Target, an aspartate/tyrosine/aromatic aminotransferase from Brevibacterium (possibly one domain of it): MDAVAVLHDMLTRPFQVCRRVLDGISTDDLNAHLADGTNSIAWLLWHTGREADVQLAALTSAPEVWTEQSFHARLGLPAEGFGLGQSAEEAAGIRIDDPEVLGDYLAAVEDEMTAYLRGLDAADLDDVIDEYDGQPITHGVRLVSIIDDAAQHAGQRRSSGAHSDGMPHVHNPAGASGTGILVPTDRNRARRR

Starting design, a 63-residue minibinder: MTLTAEQLQQIFARQLKRIPRTPEQADSFIRGLYAIARAFYPDEAPKTPEEFRARMEELVAEL

In silico complex, binder last:
């Protein structure tokens, strides 16, 4: 299995979790709030899709699925933003009354990421595409970060550094990025633009 | 309304019961659900994936 095939396998896991949470879920359950009283299951799934969509669009210089396919209008949600820097009120306002349309959005994002990965070969992953905090960012590292961020939600809302979230520990032998939700983001390294 | 840890786990058990799956697909899904439970309910949720799986199976059996 080459590196691109590994990335594709890693990509499918968080989207499978999202699809299975959504399948047959009532809107009451979907919009129920988690322990913080602010974020809902709907928020978590919306954020997963939005973060992947935004990052892929930036990587490829293409339009986001969200606006290109009018999912924002179909769901009655903002055209911009993916949860970063939201107030508690803004996060609580993410409400989804149509689980099927949210599921269609997540599928469309996964399809765009899959199509992009299928156009790459392993050599493309070593291309330097950016620089962050004085460190070169390769294509492969960026793709790992996109997939990892799709798996991770709680750390971003608490504004904590990568080492201070309450997530379960993941040791190197465990191969943990396949769980779908939990890996610290590089949020403390991000430059605002 | 704000979910308790038990209420979240009951929602997850309903989703787990509803979906046809292989043992591998069930394990992947349960690990994803475990991650969510740990992130939002660190004091109340089971502390290992194995304990969480056992709790999910118990709740599914009650449905």
């Amino acid at each position: 299995m080459d590196a691109v095939a590994v990335l594709h396998d890693m990509l499918t896991r968080p989207f499978q979790v999202c699809r299975r949470v959504l399948d047959g879920i009532s809107t009451d359950d979907l919009n129920a709030h988690l322990a913080d009283g602010t974020n809902s299951i709907a928020w978590l799934l919306w954020h997963t899709g939005r973060e992947a969509d935004v990052q892929l669009a930036a990587l490829t210089s293409a339009p986001e699925v969200w606006t290109e396919q009018s999912f924002h209008a179909r769901l009655g949600l903002p055209a911009e933003g993916f949860g970063l820097g939201q107030s508690a009120e803004e996060a609580a306002g993410i409400r989804i009354d149509d689980p099927e349309v949210l599921g269609d959005y997540l599928a469309a994002v996964e399809d765009e990421m899959t199509a992009y990965l299928r156009g790459l070969d392993a050599a493309d992953l070593d291309d330097v595409i950016d620089e962050y905090d004085g460190q070169p960012i390769t294509h492969g590292v960026r793709l790992v970060s996109i997939i990892d961020d799709a798996a991770q939600h709680a750390g971003q809302r608490r504004s904590s550094g990568a080492h201070s979230d309450g997530m379960p520990h993941v040791h190197n032998p465990a191969g943990a990025s396949g769980t779908g939700i939990l890996v610290p983001t590089d949020r403390n390294r991000a430059r605002r633009r | 309304m704000t979910l308790t840890a038990e209420q979240l786990q009951q929602i997850f058990a309903r989703q787990l019961k509803r979906i046809p799956r292989t043992p591998e697909q069930a394990d992947s899904f349960i690990r994803g659900l475990y991650a969510i439970a740990r992130a939002f309910y660190p004091d109340e949720a089971p502390k290992t994936p194995e304990e969480f799986r056992a709790r999910m199976e118990e709740l599914v059996a009650e449905l």

The site combines a nonpolar patch (target Val17, Val21, Leu34, Ile41 and Leu44) with charged side chains (Arg13, Arg20, Asp23 and Asp29) and exposed loop backbone. The binder's N-terminal Met1 and Leu3 pair backbone to backbone with target His33. In its first helix, Leu8 and Ile11 rest on target Ile41, and Arg14 forms a salt bridge with target Asp29. Its second helix lies across the nonpolar patch. Every structure here, like every gain, loss or tie, is a computed estimate rather than a measurement.

## Trial 1: Q15V/F29L/A35H

Binder Gln15 hydrogen-bonds to the backbone of target Arg20, Val21 and Asp23. Binder Phe29, in the second helix, packs against target Val17, Arg20 and Val21, while binder Ala35 has no lasting contact.

The variant comes out far behind the starting design in the prediction, with no reliable placement on the target. Valine cannot make glutamine's side-chain hydrogen bonds, and leucine covers less surface than phenylalanine. Either loss could matter, as could the bulkier histidine, and the trial cannot separate them.

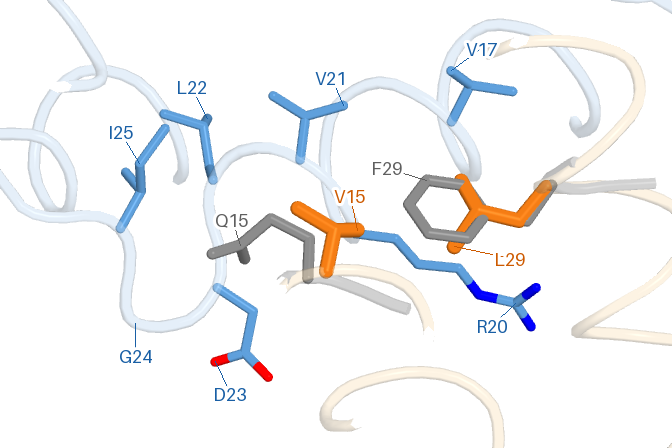
Q15V and F29L, laid onto the earlier design's pose near target Val17, Arg20, Val21 and Asp23, with old side chains gray, new ones orange and target residues blue. These views use one predicted model apiece and draw its polar contacts as dashes; some don't hold up in repeat predictions, and the text doesn't count them.

## Trial 2: I19N/S28E

Binder Ile19, at the end of the first helix, leans on target Arg20. Binder Ser28, in the second helix, only grazes target Val17.

This pair comes out ahead in the prediction and becomes the running best. Asn19 hydrogen-bonds to target Asp23, Glu28 forms a salt bridge with target Arg13, and binder Arg18 gains contact with Asp23. Polar side chains plausibly suit this charged edge of the site, though neither swap can be credited alone.

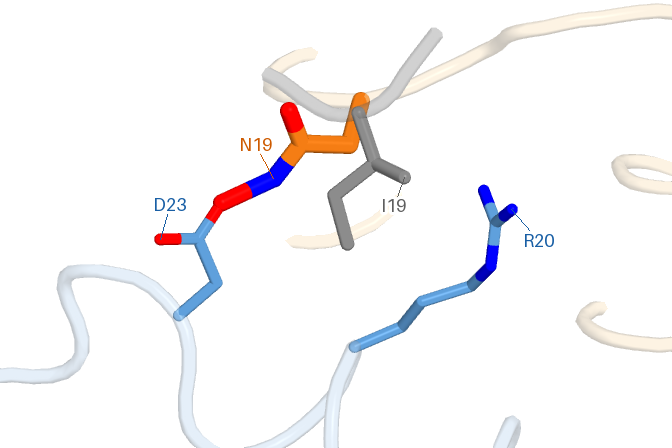
I19N beside target Arg20 and Asp23.

## Trial 3: A39Q

Binder Ala39, late in the second helix, just brushes Val183 in the target's C-terminal stretch.

In the prediction the swap comes out ahead, and it is carried forward. Gln39 has no steady target contact in this model, so the contacts do not explain the gain.

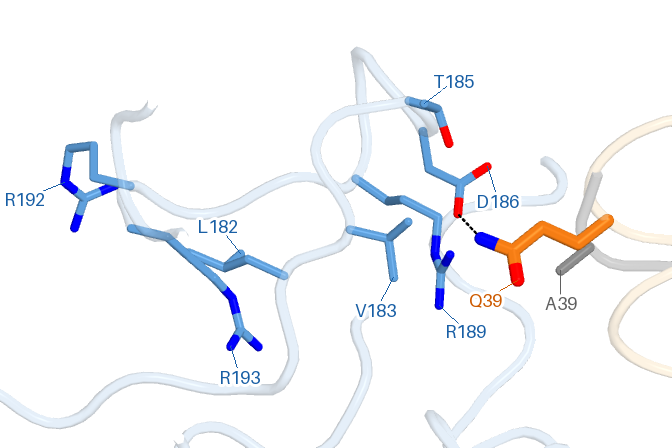
A39Q near target Leu182, Val183, Thr185 and Asp186.

## Trial 4: F29W/A35R

Binder Phe29 covers target Val17, Arg20 and Val21. Binder Ala35 now sits against target Gly155.

The prediction has this variant coming out far behind the running best. Trp29 keeps Val17 and Arg20 but loses Val21, Arg35 only skims target Ala151, and binder Arg18 lets go of target Asp23. Both swaps add bulk, so crowding is a reasonable guess, but it cannot be assigned to either one.

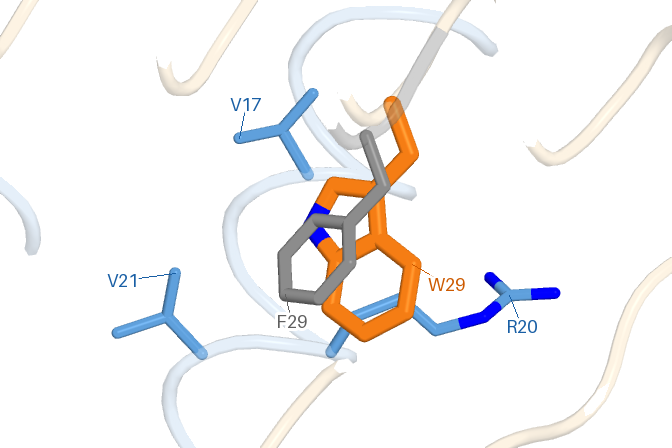
F29W with target Val17, Arg20 and Val21.

## Trial 5: F40Y

Binder Phe40, at the end of the second helix, packs against target Leu34, Asp36, Asn39 and Leu44.

With one added hydroxyl, the design comes out behind in the prediction. Tyr40 retains only Leu34. Binder Ile11 and Ile36 pick up target Ile41 and Ala154 respectively, but binder Arg18 loses target Asp23 and Asn19 loses target Arg20. The longer, more polar ring probably fits poorly here, since a hydroxyl is costly to bury without a hydrogen-bond partner.

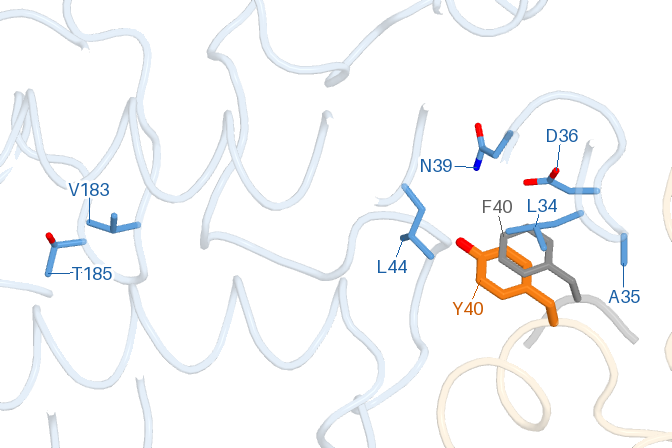
F40Y among target Leu34, Asp36, Asn39 and Leu44.

## Trial 6: R21K/F40L/Y41M

Binder Arg21, in the loop between the first two helices, lightly touches target Arg20. Binder Phe40 has the contacts just described. Its neighbour Tyr41 packs on target Leu34 and Ala35 and hydrogen-bonds to the backbone of that alanine.

Together the swaps come out ahead in the prediction, giving a new running best with a shifted pose. Leu40 lies against target Asn39, Ser40, Ile41 and Leu44. Met41 keeps target Leu34 without the hydrogen bond, and Lys21 makes no steady contact. Elsewhere, binder Leu8 trades target Leu34 for Ile41, Ile36 gains target Ala154, Gln39 reaches target Leu44, and binder Ala35 eases off target Gly155.

Replacing two rigid rings with slimmer nonpolar chains may let the helix settle more closely, although no swap is isolated.

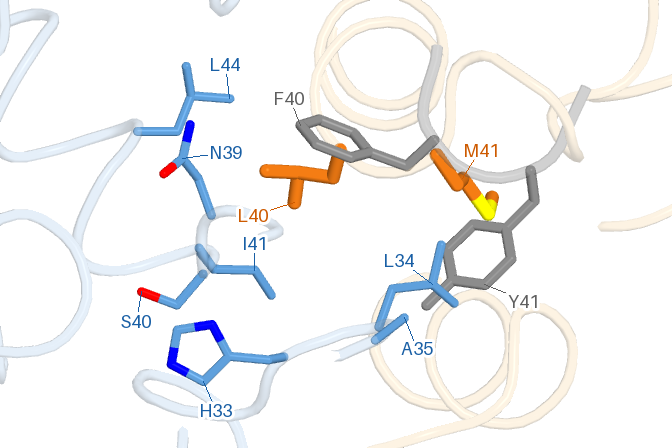
F40L and Y41M near target Leu34, Asn39, Ser40, Ile41 and Leu44.

## Trial 7: I36M

Binder Ile36, in the second helix, packs on target Leu44 and Ala154.

The swap comes out about level in the prediction and is not kept. Met36 holds both contacts and extends to target Val21 and Leu45. This spot seems to accept either nonpolar side chain, and the extra reach may be offset by the cost of ordering a flexible methionine.

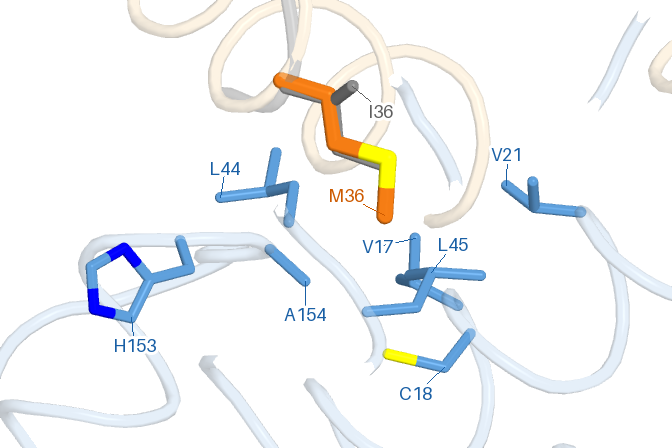
I36M with target Val21, Leu44, Leu45 and Ala154.

## Trial 8: Q25E/I36M/R38K

Binder Gln25, early in the second helix, hydrogen-bonds through its backbone to target Arg20. Binder Ile36 rests on target Leu44 and Ala154, and binder Arg38 has no regular partner.

The prediction again comes out roughly even, leaving the running best unchanged. Glu25 keeps the backbone bond and adds packing and a salt bridge with Arg20. Met36 spreads as before, and Lys38 stays free. Binder Leu8 regains target Leu34 while Arg18 loses target Asp23. The salt bridge may add little because water competes well for exposed charges.

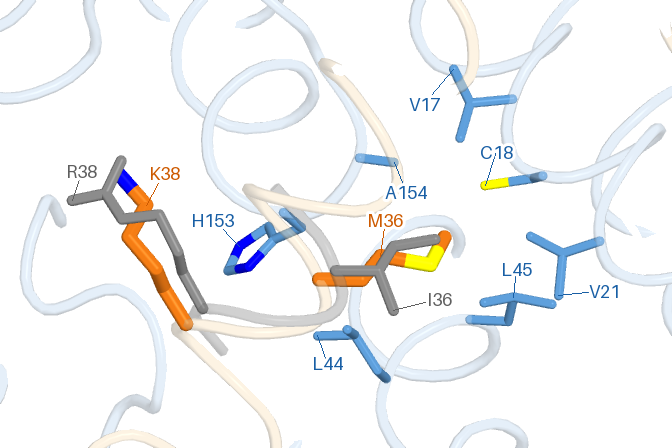
I36M and R38K, shown with target Val21, Leu44, Leu45 and Ala154.

## Trial 9: A5T/Y34R/Q39N

Binder Ala5, in the first helix, grazes target Leu34, and binder Tyr34, in the second, has no steady target contact. Binder Gln39 now packs on target Leu44 and hydrogen-bonds to target His153.

This combination comes out far behind in the prediction, and no dependable pose emerges. Asparagine is one carbon shorter than glutamine and may fall short of His153. Losing Tyr34 could instead disturb the binder's own fold, so the cause stays open.

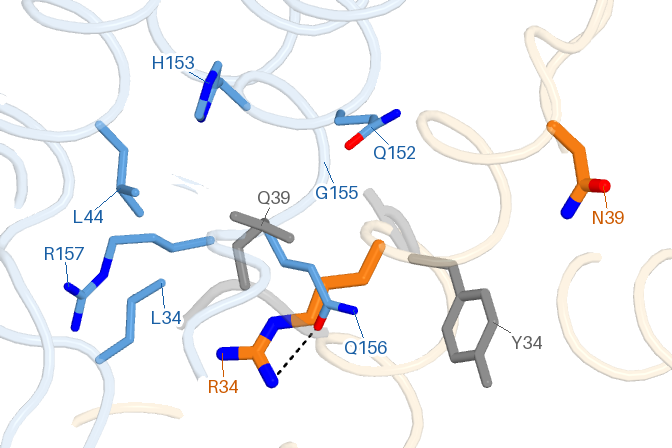
Y34R and Q39N, shown with target Leu44, Gln152, His153 and Gly155.

## Trial 10: Q25E

Binder Gln25, whose backbone bonds to target Arg20, is swapped on its own.

It comes out neither ahead nor behind to any clear degree in the prediction. Glu25 packs on Arg20 and forms the salt bridge, though the backbone bond is absent here. As in trial 8, pairing these charges brings no evident benefit, and Gln25 stays.

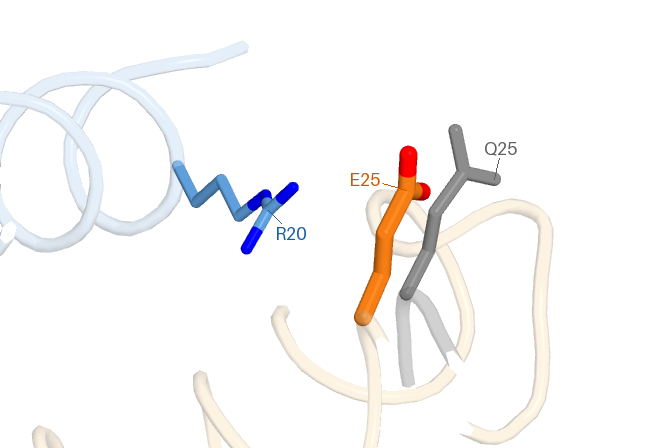
Q25E next to target Arg20.

## Trial 11: A26Q

Binder Ala26, in the second helix, makes no consistent contact with the target.

The variant comes out about even in the prediction and is set aside. Gln26 finds no partner either, which probably explains the tolerance. Binder Leu8 gains target Leu34, while Gln15 and Asn19 lose their packing on target Val21 and Arg20 respectively.

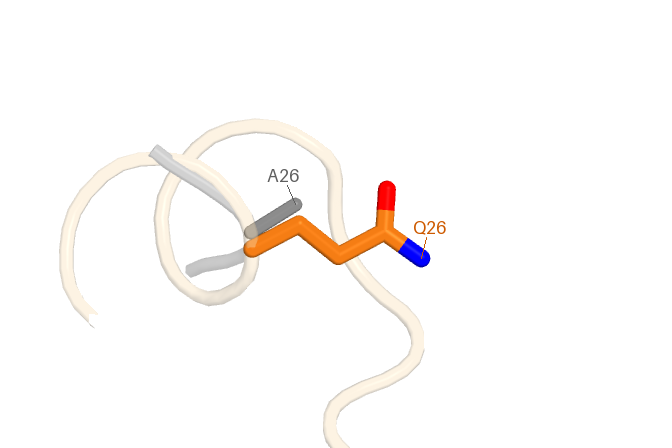
A26Q, with the old binder laid onto the new pose and no target residue close enough to draw.

## Trial 12: Q25I/E28D/Y34D

Binder Gln25 has its backbone bond to target Arg20. Binder Glu28 by now only brushes target Arg13, and binder Tyr34 has no steady partner on the target.

In the prediction, this variant comes out far behind. Ile25 scarcely reaches Arg20, Asp28 skims target Arg13, Val17 and Gln156, and Asp34 makes no steady contact. Binder Leu3 and Leu40 both gain target Leu34.

These modest contact changes hardly account for so large a drop. Aspartate is a poor helix former, so placing two in the second helix may destabilize it.

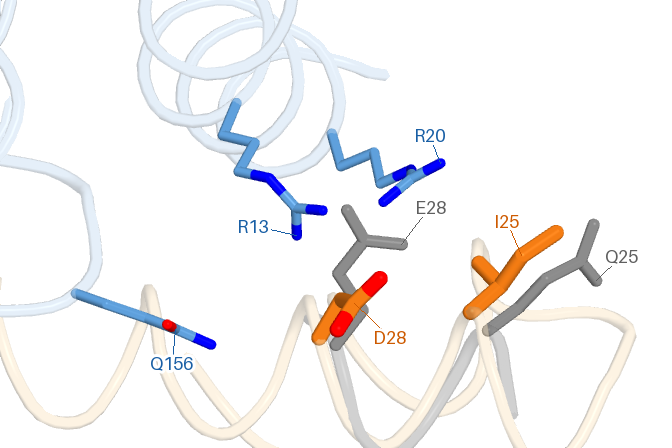
E28D and Q25I near target Arg13, Arg20 and Gln156.

## Trial 13: Q25E/I36M

The swaps of trial 8 return without R38K, replacing binder Gln25 at target Arg20 and binder Ile36 at target Leu44 and Ala154.

The pair comes out roughly level in the prediction, as each did alone, and is not adopted. Glu25 makes both the backbone bond and the salt bridge with Arg20. Met36 touches target Val21, Leu44 and Leu45 but not Ala154, and binder Leu40 loses target Ser40. The swaps appear to rearrange the interface without improving it.

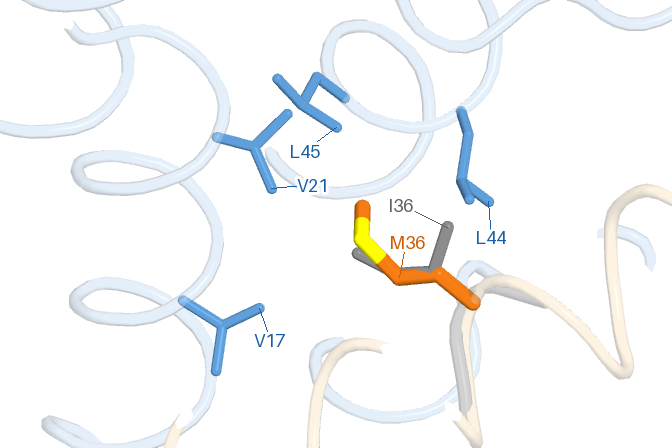
I36M with target Val17, Val21, Leu44 and Leu45, the old binder laid onto the new pose.

## Trial 14: Q15A/P20G/A35G

Binder Gln15 bonds to the backbone of target Arg20, Val21 and Asp23, and the binder's loop residue Pro20 rests on target Arg20. Binder Ala35 lightly touches the target from Ala151 to Gly155.

The trimmed design comes out behind in the prediction. Ala15 and Gly20 have no steady contacts, and Gly35 only grazes target Gln152 and Gly155. Binder Asn19 gains a bond to the backbone of target Asp23 and Leu8 gains target Leu34, while Arg18 loses Asp23. Removing the glutamine's hydrogen bonds is a likely cost, consistent with trial 1, but the glycines may also loosen the binder.

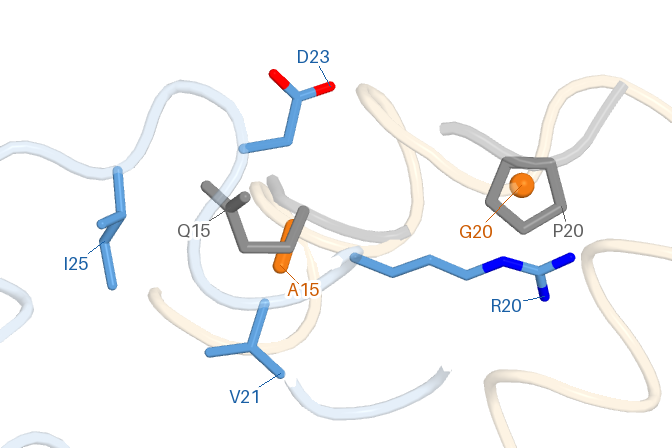
Q15A and P20G beside target Arg20, Val21, Asp23 and Ile25.

## Trial 15: A5I/F12Y/E44D

Binder Ala5 and the loop residue Glu44 each just touch target Leu34. Binder Phe12, in the first helix, grazes target Ile41.

The variant comes out far behind in the prediction and cannot be placed with confidence. Such faint original contacts do not explain the drop. One possibility is that the hydroxyl of Tyr12 is poorly tolerated in nonpolar surroundings, but that swap is not tested alone.

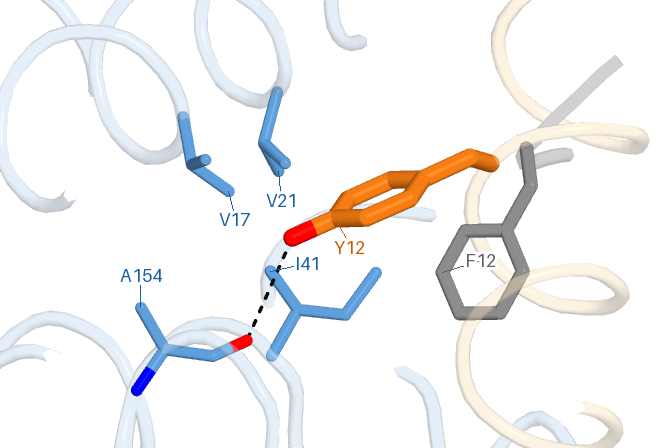
F12Y near target Val17, Val21, Ile41 and Ala154.

## Trial 16: R18P

Binder Arg18, near the end of the first helix, packs against target Asp23 and Gly24.

This single swap comes out far behind in the prediction. Pro18 has no steady contact, and the binder adopts a different pose. Proline lacks the backbone NH that a helix needs, so it probably distorts the turn next to Gln15 and Asn19 as well as removing the arginine's packing.

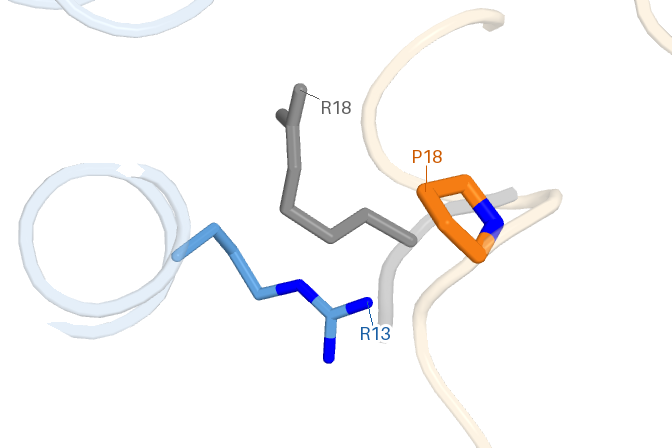
R18P with target Arg13, the old binder laid onto the new pose.

## The overall best

The design from trial 6 is the overall best, carrying I19N/R21K/S28E/A39Q/F40L/Y41M. It comes out far ahead of the start in the prediction, and its modelled interface is confident.

Final design: MTLTAEQLQQIFARQLKRNPKTPEQADEFIRGLYAIARQLMPDEAPKTPEEFRARMEELVAEL

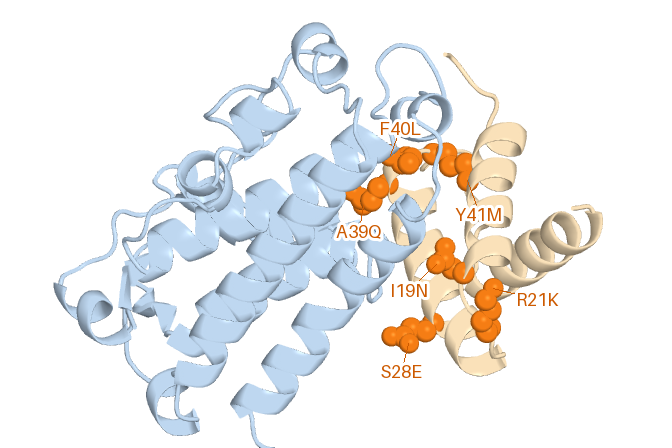
The whole final complex, with the target pale blue, the binder pale orange and side chains that differ from the start as orange spheres.

## What the target wants

The predictions favor a nonpolar face along the binder's second helix. Phe29 covers target Val17, Arg20 and Val21, and isoleucine or methionine at binder position 36 meets target Leu44. Leu40 and Met41, which arrived together with Lys21, cover target Ile41, Leu44 and Leu34.

Around that face, they favor polar side chains that reach hydrogen-bond partners. Binder Gln15 and Asn19 engage the target backbone around Arg20, with Arg18 packed against target Asp23 and Gly24. Binder Gln39, a gain on its own, bonds to target His153 in the final pose. Glu28 came in with Asn19, but its salt bridge to target Arg13 does not persist. The N-terminal backbone pairing with target His33, Leu8 on target Ile41 and the salt bridge from Arg14 to target Asp29 are present at both start and finish, though never tested by a swap.

The clearest things to avoid are proline at binder position 18 and tyrosine at 40. Variants that alter binder Ala5, Gln15, Phe29, Tyr34 or Ala35 all come out behind, but always with several swaps at once, so those warnings are less certain. Extra contacts alone, whether a salt bridge from position 25 or a longer reach from 36, bring no predicted gain.